# Substitutions in a minibinder against a Treponema HMA2 domain-containing protein

The target is an HMA2 domain-containing protein from Treponema sp., possibly one domain of a longer chain. Its site is a largely hydrophobic surface of helices, strands and loops, interspersed with charged residues.

Target sequence: MNISSFFPGRIRIRDEVLKDAEISGALRAAIESHEAIKNIDHNLRTGSVLIEYYVSKLPVEKLLTFQKELMELQQLCEHYNGKDKSAILKKIGELKEKLAL

Starting binder: SEESEEEKKRRLVEQLIKMLENLQRIFRKFRKKNKGKKGKKKKKHARFLFIILEIFYHFAQAAVYILLQ

Here is the predicted structure of the unmutated complex.
């Protein structure tokens, strides 16, 4: 996985896991309705995602409320098991619900 | 008791920097744990979790960027 140099307003990610349509679709569904999101381009063939967003619309205070969720993601990363896809999708759904509030 | 806009900005930047530091610690642990041949096979599922964390890292960086302008 490679992340390009930091450019506010744009994230470009390429990874083999993003060739999985269910995972990529869950990621898009979690964030695409948020007002800060400008555009999301997926390329399932290459496993690429380009996310463009309005920096001025980032929900900064809400982002800071995600500390518990980040700790839980850390635990999932450290305690890899055979059901990572299911746990991943569940966590994305929880993040989506919190972003909507 | 009332926080000025500059005090609020400073507080938010400090909190975002702590979040960035915590995420960096997670990234270092993740990279160490996934080295080696066996780690490559299990790497796929852990890589997606890592992608979520990298997206949070980017957004936290962008938030610091806008607050410091």
């Amino acid at each position: 996985m490679n992340i390009s140099s930091f450019f506010p307003g744009r994230i470009r990610i390429r990874d083999e896991v993003l060739k999985d349509a269910e995972i990529s679709g869950a990621l898009r569904a979690a964030i695409e309705s948020h007002e800060a999101i400008k555009n999301i381009d997926h390329n399932l063939r290459t496993g690429s995602v380009l996310i463009e967003y309005y920096v001025s619309k980032l929900p900064v205070e809400k982002l800071l409320t995600f500390q518990k969720e980040l700790m839980e993601l850390q635990q999932l990363c450290e305690h890899y098991n055979g059901k990572d896809k299911s746990a991943i999708l569940k966590k994305i759904g929880e993040l989506k619900e919190k972003l909507a509030l | 008791s009332e926080e000025s806009e500059e005090e609020k900005k400073r507080r938010l930047v400090e909190q975002l920097i702590k979040m960035l530091e915590n995420l960096q610690r997670i990234f270092r642990k993740f990279r160490k744990k996934n080295k080696g041949k066996k780690g490559k096979k299990k790497k796929k599922h852990a890589r997606f979790l890592f992608i979520i964390l990298e997206i949070f890292y980017h957004f936290a960086q962008a938030a610091v960027y806008i607050l410091l302008q």

The binder has 69 residues and two helices. Helix 1 runs along the target from E61 to E78, while helix 2 covers strand residues such as I11, I13 and Y53 and the neighboring target helices.

All structures and effects on binding described here come from computation rather than experiment. Each round modifies the parent, the best design so far, and its substitutions are carried forward only if predicted binding improves.

## Round 1: K44->F/I51->V

With K44->F/I51->V, predicted binding comes out stronger than for the parent. On helix 2, lysine 44 only grazes target V17, whereas phenylalanine rests against V17 and I23. Valine 51 keeps isoleucine's contacts with target I13, D15 and L18. Covering a hydrophobic patch with a ring plausibly explains the gain, although neither substitution is tested alone. Both are carried forward.

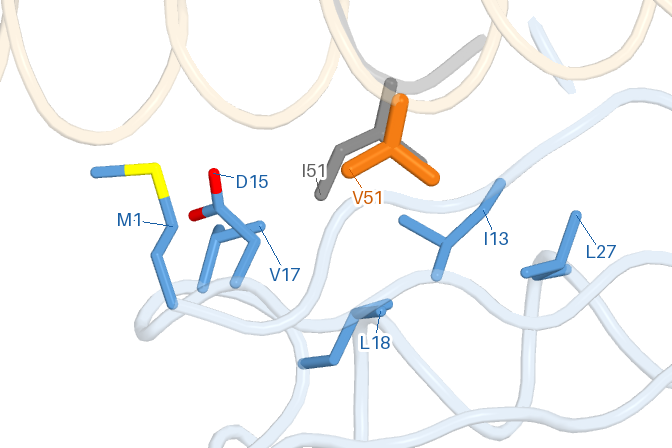
I51->V near target I13, D15 and L18, with the old side chain gray, the new one orange and target residues blue. These views use one predicted model apiece and draw its polar contacts as dashes; the discussion ignores those that don't recur across predictions.

## Round 2: K33->G/F59->M/L67->Y

With these substitutions in place, the binder is predicted to underperform the parent by far. Glycine 33 loses the salt bridge to target E78 and may loosen helix 1. Methionine 59 exchanges aromatic contact with target Y53 for contact with I11, while tyrosine 67 settles against target V60. Either loss could contribute, and the parent stays.

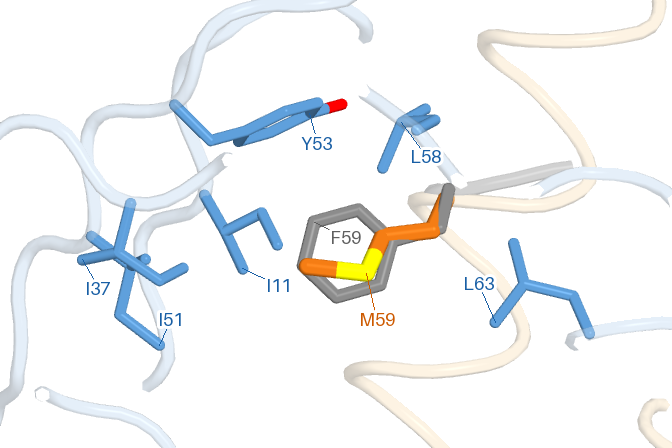
F59->M near target I11, Y53 and L58.

## Round 3: N22->F/F30->W

With N22->F/F30->W, the design likely ranks alongside the parent in predicted binding. Phenylalanine 22 replaces a hydrogen bond to target Q67 with packing against Q67 and M71. Further along helix 1, tryptophan 30 keeps target Q74 and C77 but loses E78. The effects may be small or may cancel. Neither substitution is kept.

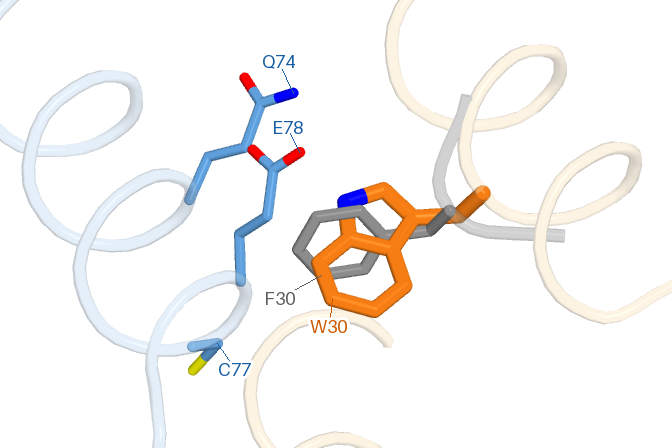
F30->W beside target Q74, C77 and E78.

## Round 4: R11->K/V51->I/F59->Y

Here computed binding comes out far weaker than for the parent. Lysine 11 loses a marginal contact with target E61, and the restored isoleucine 51 reaches target L27. Tyrosine 59 adds contacts with target I11, L63 and L101, but burying its hydroxyl among these hydrocarbon side chains may be costly. The set is discarded.

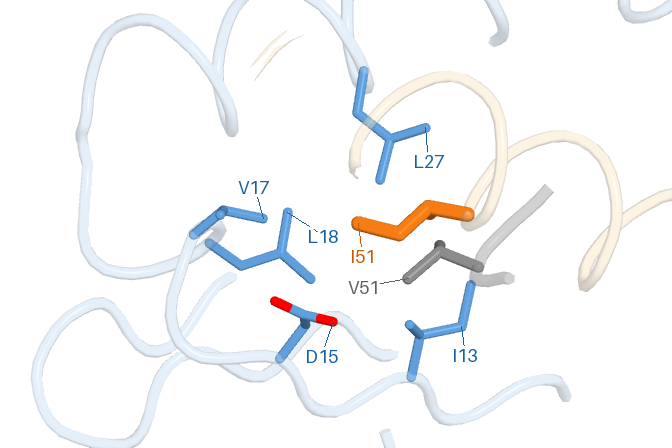
V51->I near target I13, L18 and L27.

## Round 5: L12->F/K18->R/K42->Q

With this set in place, the binder is expected to underperform the parent. Phenylalanine 12 spreads from target E61 onto V60 and L64, while binder L16 loses V60, perhaps through crowding. Positions 18 and 42 make no steady target contact before or after. The contacts leave the cause uncertain, and the parent remains.

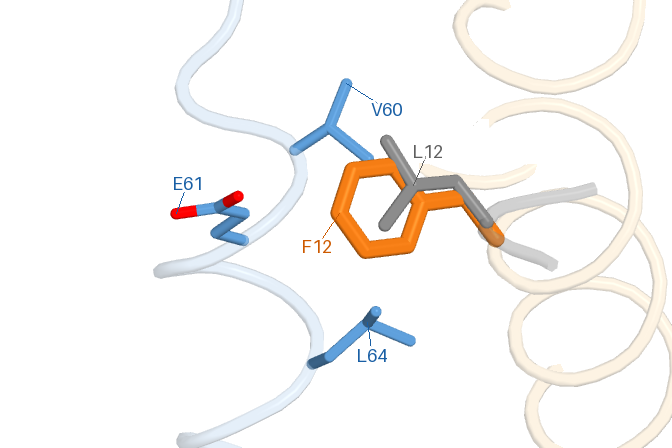
L12->F beside target V60, E61 and L64.

## Round 6: M19->F/H45->A

With M19->F/H45->A, the design likely ranks above the parent in modelled binding. On helix 1, methionine 19 touches target L63 and L64, whereas phenylalanine spans L64, Q67 and L70. On helix 2, alanine 45 gives up target I88 but retains C77 and Y80. Binder K41 also gains a hydrogen bond to the backbone of target G82, suggesting that the smaller residue eases the fit against this loop. Both substitutions are kept.

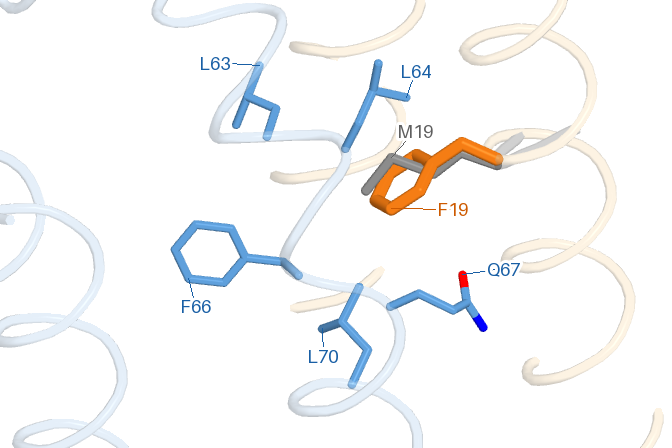
M19->F near target L64, Q67 and L70.

## Round 7: F44->W/L49->A/Y57->F

With these changes to helix 2, predicted binding comes out weaker than for the parent. Tryptophan 44 gains target Y80 but loses D20 and I88. Alanine 49 retains target C77 but cannot reach L73 or Q74, possibly leaving a cavity. Phenylalanine 57 loses tyrosine's contacts with target M1 and I3. None is retained.

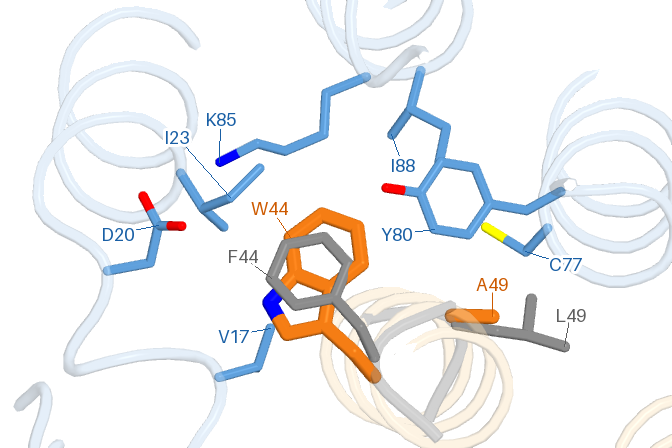
F44->W/L49->A near target V17, I23, C77 and Y80.

## Round 8: N22->F/F48->V/I66->Y

With N22->F/F48->V/I66->Y in place, the binder is predicted to outperform the parent. Phenylalanine 22 extends beyond target Q67 to the nonpolar L70 and M71, and tyrosine 66 adds target S56 to V55. Valine 48 keeps target I23 but releases L73, I88 and I92, while binder I52 gains target L27 and I92. Removing a bulky ring may thus let a neighbor pack better, although credit belongs to the whole set. All three enter the parent.

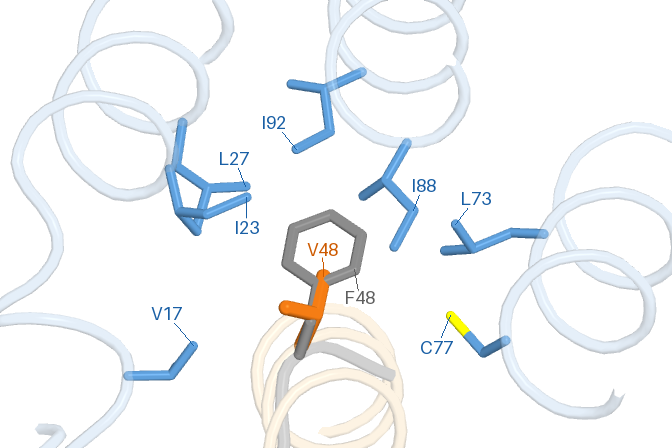
F48->V near target I23, L73, I88 and I92.

## Round 9: V48->E/I55->P/F59->Y

With this combination, the design likely ranks far below the parent in predicted binding. It cannot be placed reliably on the target, so its contacts are unknown. Chemistry suggests several liabilities: glutamate puts a charge where valine meets target I23, proline can disrupt helix 2 where it meets target I13, and tyrosine adds a hydroxyl where phenylalanine meets target Y53 and L58. The parent stands.

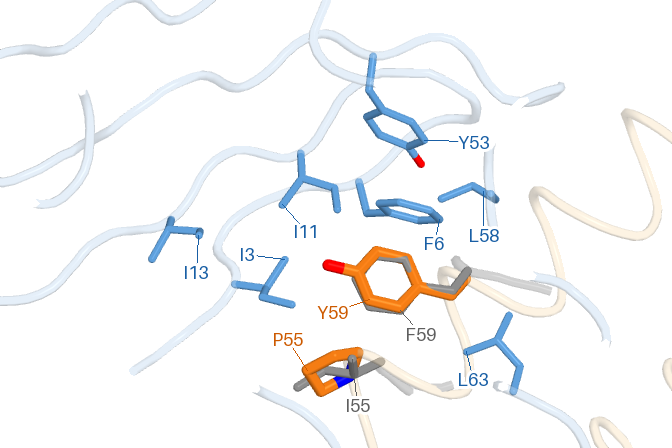
I55->P/F59->Y with target I11, I13, Y53 and L58.

## Round 10: I52->Y/Y57->M

With I52->Y/Y57->M, modelled binding comes out weaker than for the parent. Tyrosine 52 keeps target L27, L73 and I92 and adds L95, but this aliphatic pocket may accommodate a large, polar-tipped ring poorly. Methionine 57 loses target M1, which could also matter. Both are dropped.

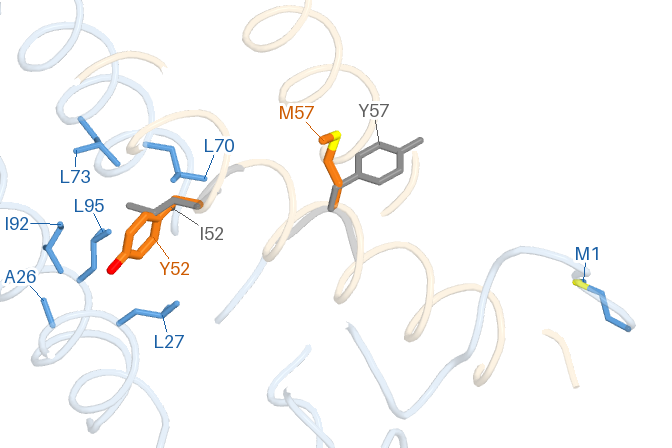
I52->Y/Y57->M with target M1, L27, L73 and I92.

## Round 11: A62->I/Y65->M

With A62->I/Y65->M in place, the binder is expected to match the parent. Near the end of helix 2, isoleucine 62 reaches beyond target Y53 to F6, P8, V55 and L58, while methionine 65 preserves contact with target P8. The wider packing brings no evident net benefit, so the parent stays.

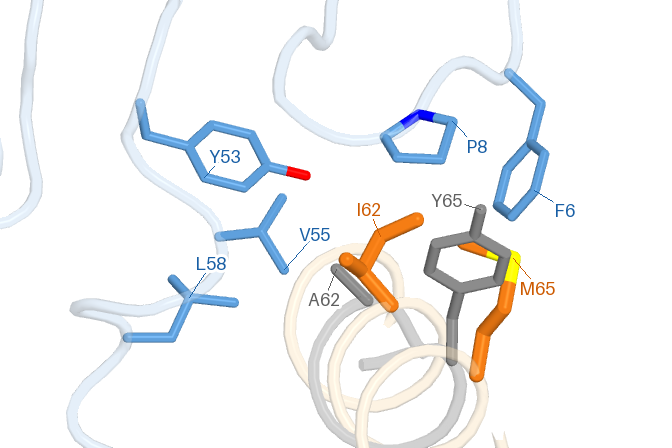
A62->I/Y65->M near target F6, P8 and Y53.

## Round 12: A45->G/H58->D/Y65->W

With these substitutions, the design likely ranks alongside the parent in computed binding. Glycine 45 only brushes target C77 and Y80. Aspartate 58 keeps target I11 and the hydrogen bond to Y53, but loses F6 and the bond to the R10 backbone. Tryptophan 65 picks up target F6, perhaps compensating. None is carried forward.

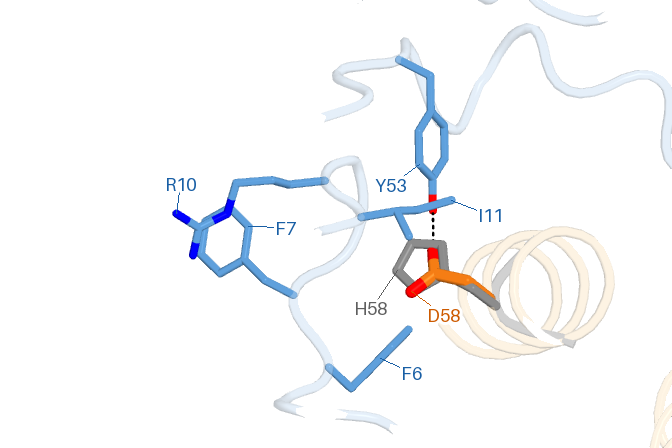
H58->D near target F6, R10, I11 and Y53.

## Round 13: Q15->L/H58->D/Y65->W

With Q15->L/H58->D/Y65->W, predicted binding comes out about equal to the parent's. Leucine 15 lies against target L64 just as glutamine does, and positions 58 and 65 repeat their contacts from the previous round. That pair appears tolerated in both backgrounds, but the parent is unchanged.

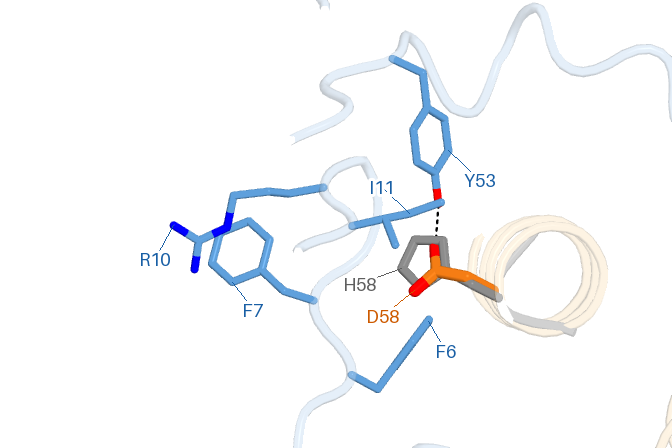
H58->D beside target F6, I11 and Y53.

## Round 14: K18->A/F27->Y/K41->A

With this set in place, the binder is predicted to outperform the parent. Position 18 still makes no steady contact, tyrosine 27 keeps target M1, and alanine 41 retains target Y80 while losing G82. These contacts do not explain the gain, though alanine's preference for helices might contribute. All three are adopted.

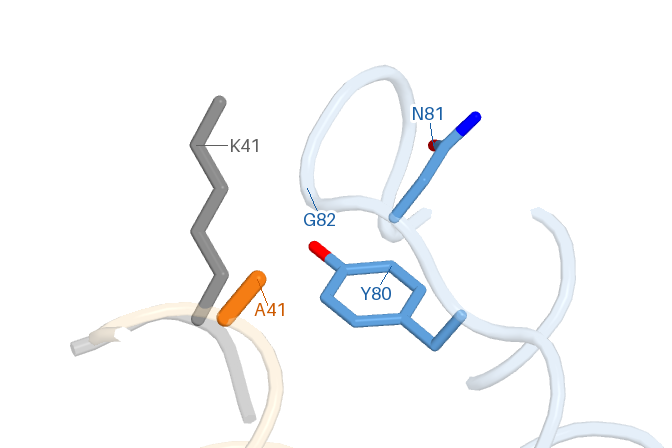
K41->A beside target Y80, N81 and G82.

## Round 15: L16->F/K33->R/F56->R

With L16->F/K33->R/F56->R, the design likely ranks far below the parent in predicted binding. Phenylalanine 16 adds target L63, and arginine 33 preserves the salt bridge to target E78. Arginine 56 loses target L70 and forms hydrogen bonds to the backbone of L63 and A100. These bonds may not repay the cost of bringing a charge into the hydrophobic patch that phenylalanine occupies. The set is rejected.

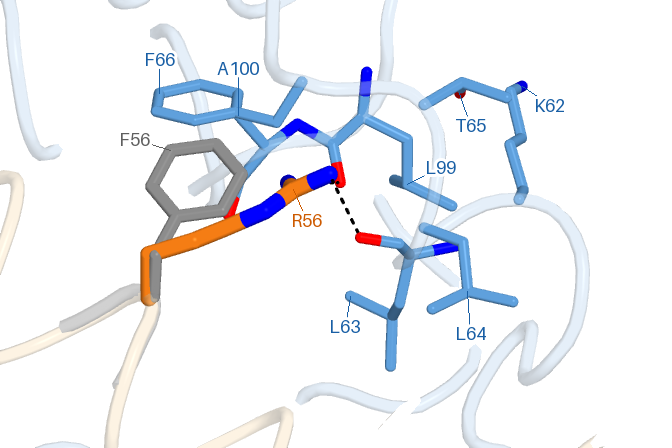
F56->R near target L63, F66 and A100.

## Round 16: L23->A/A41->V/L49->T

Here expected binding comes out weaker than for the parent. Alanine 23 loses faint contacts with target M1 and L70, while valine 41 adds target G82. Threonine 49 keeps target L73 but loses Q74 and C77. As in round 7, shortening binder L49 accompanies a decline, suggesting that leucine's reach matters. The parent remains.

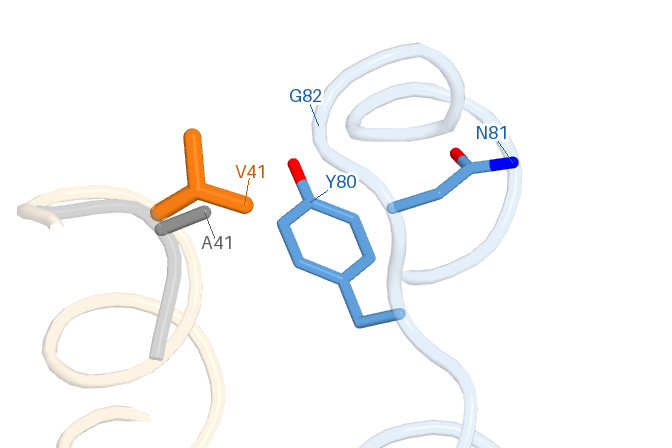
A41->V beside target Y80, N81 and G82.

## Round 17: H58->Q/Q61->G

With H58->Q/Q61->G in place, the binder is predicted to match the parent. Glutamine 58 stays against target I11 and replaces histidine's hydrogen bonds with bonding to the backbone of target S5, apparently a workable alternative. Glycine 61 nearly loses touch with target F6. Neither is kept.

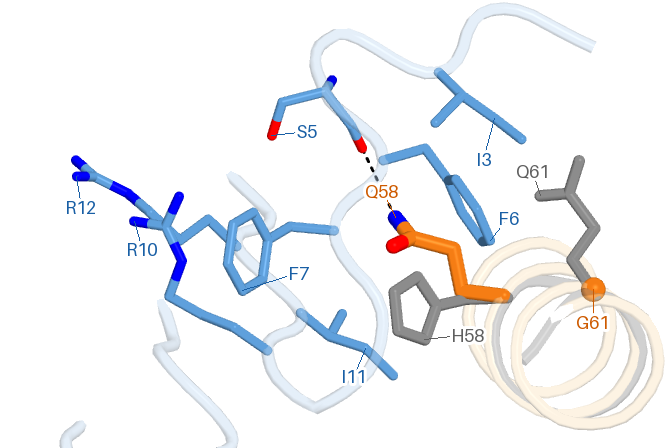
H58->Q/Q61->G near target I3, S5, F6 and I11.

## Round 18: F44->Y/R47->Q/Y65->N

With these substitutions, the design likely ranks alongside the parent in modelled binding. Tyrosine 44 still covers target V17 and I23 and adds a hydrogen bond to D20. Glutamine 47 trades the salt bridge to target D15 for a hydrogen bond, and asparagine 65 only skims target F6 and P8. Gains and losses may balance, and the parent stays.

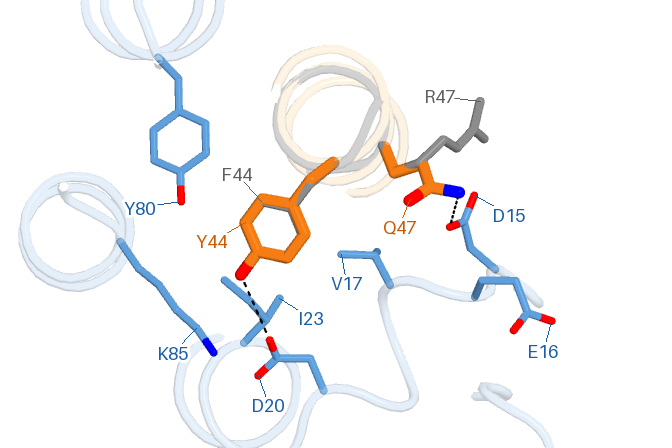
F44->Y/R47->Q near target D15, V17, D20 and I23.

## The resulting design

The best design comes from round 14 and carries K18->A/M19->F/N22->F/F27->Y/K41->A/K44->F/H45->A/F48->V/I51->V/I66->Y. Its predicted binding is far stronger than the starting binder's, and its interface is modelled with confidence.

Final sequence: SEESEEEKKRRLVEQLIAFLEFLQRIYRKFRKKNKGKKGKAKKFAARVLFVILEIFYHFAQAAVYYLLQ

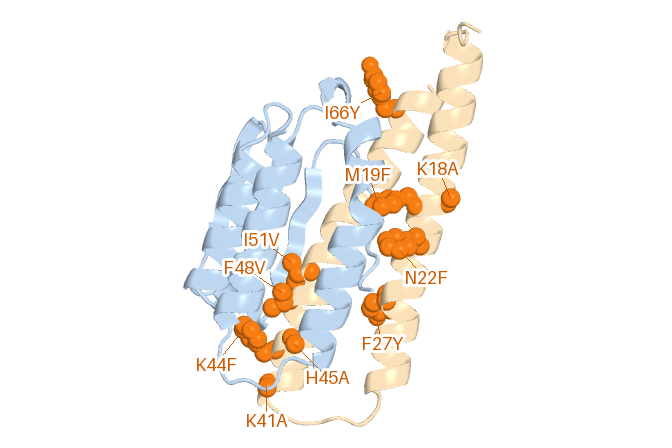
The final complex, with the target pale blue, the binder pale orange and side chains that differ from the start as orange spheres.

## What this target wants from a binder

The predictions favor broad hydrophobic coverage with side chains sized to fit. Because substitutions come in groups, the preferences at individual positions are inferences.

On helix 1, binder F19 and F22 suit the target surface from L64 to M71. On helix 2, the favored pattern is an aromatic ring at 44 over target V17 and I23, phenylalanine at 56 against target L63, F66 and L70, and phenylalanine at 59 against target Y53 and L58. Between these rings sit the binder's compact A45, V48 and V51 and the longer aliphatic L49 and I52. Binder K33 and R47 pair with target E78 and D15, although the charge at 47 appears replaceable. Position 58 accepts several hydrogen-bonding side chains, and 65 is permissive.

The predictions disfavor designs with a charge at binder position 48 or 56, proline at 55, a shortened side chain at 49, tyrosine at 52, or the tested replacements of Y57 and F59. Extra contacts alone do not ensure stronger predicted binding, particularly when they bring a polar group onto a hydrophobic surface.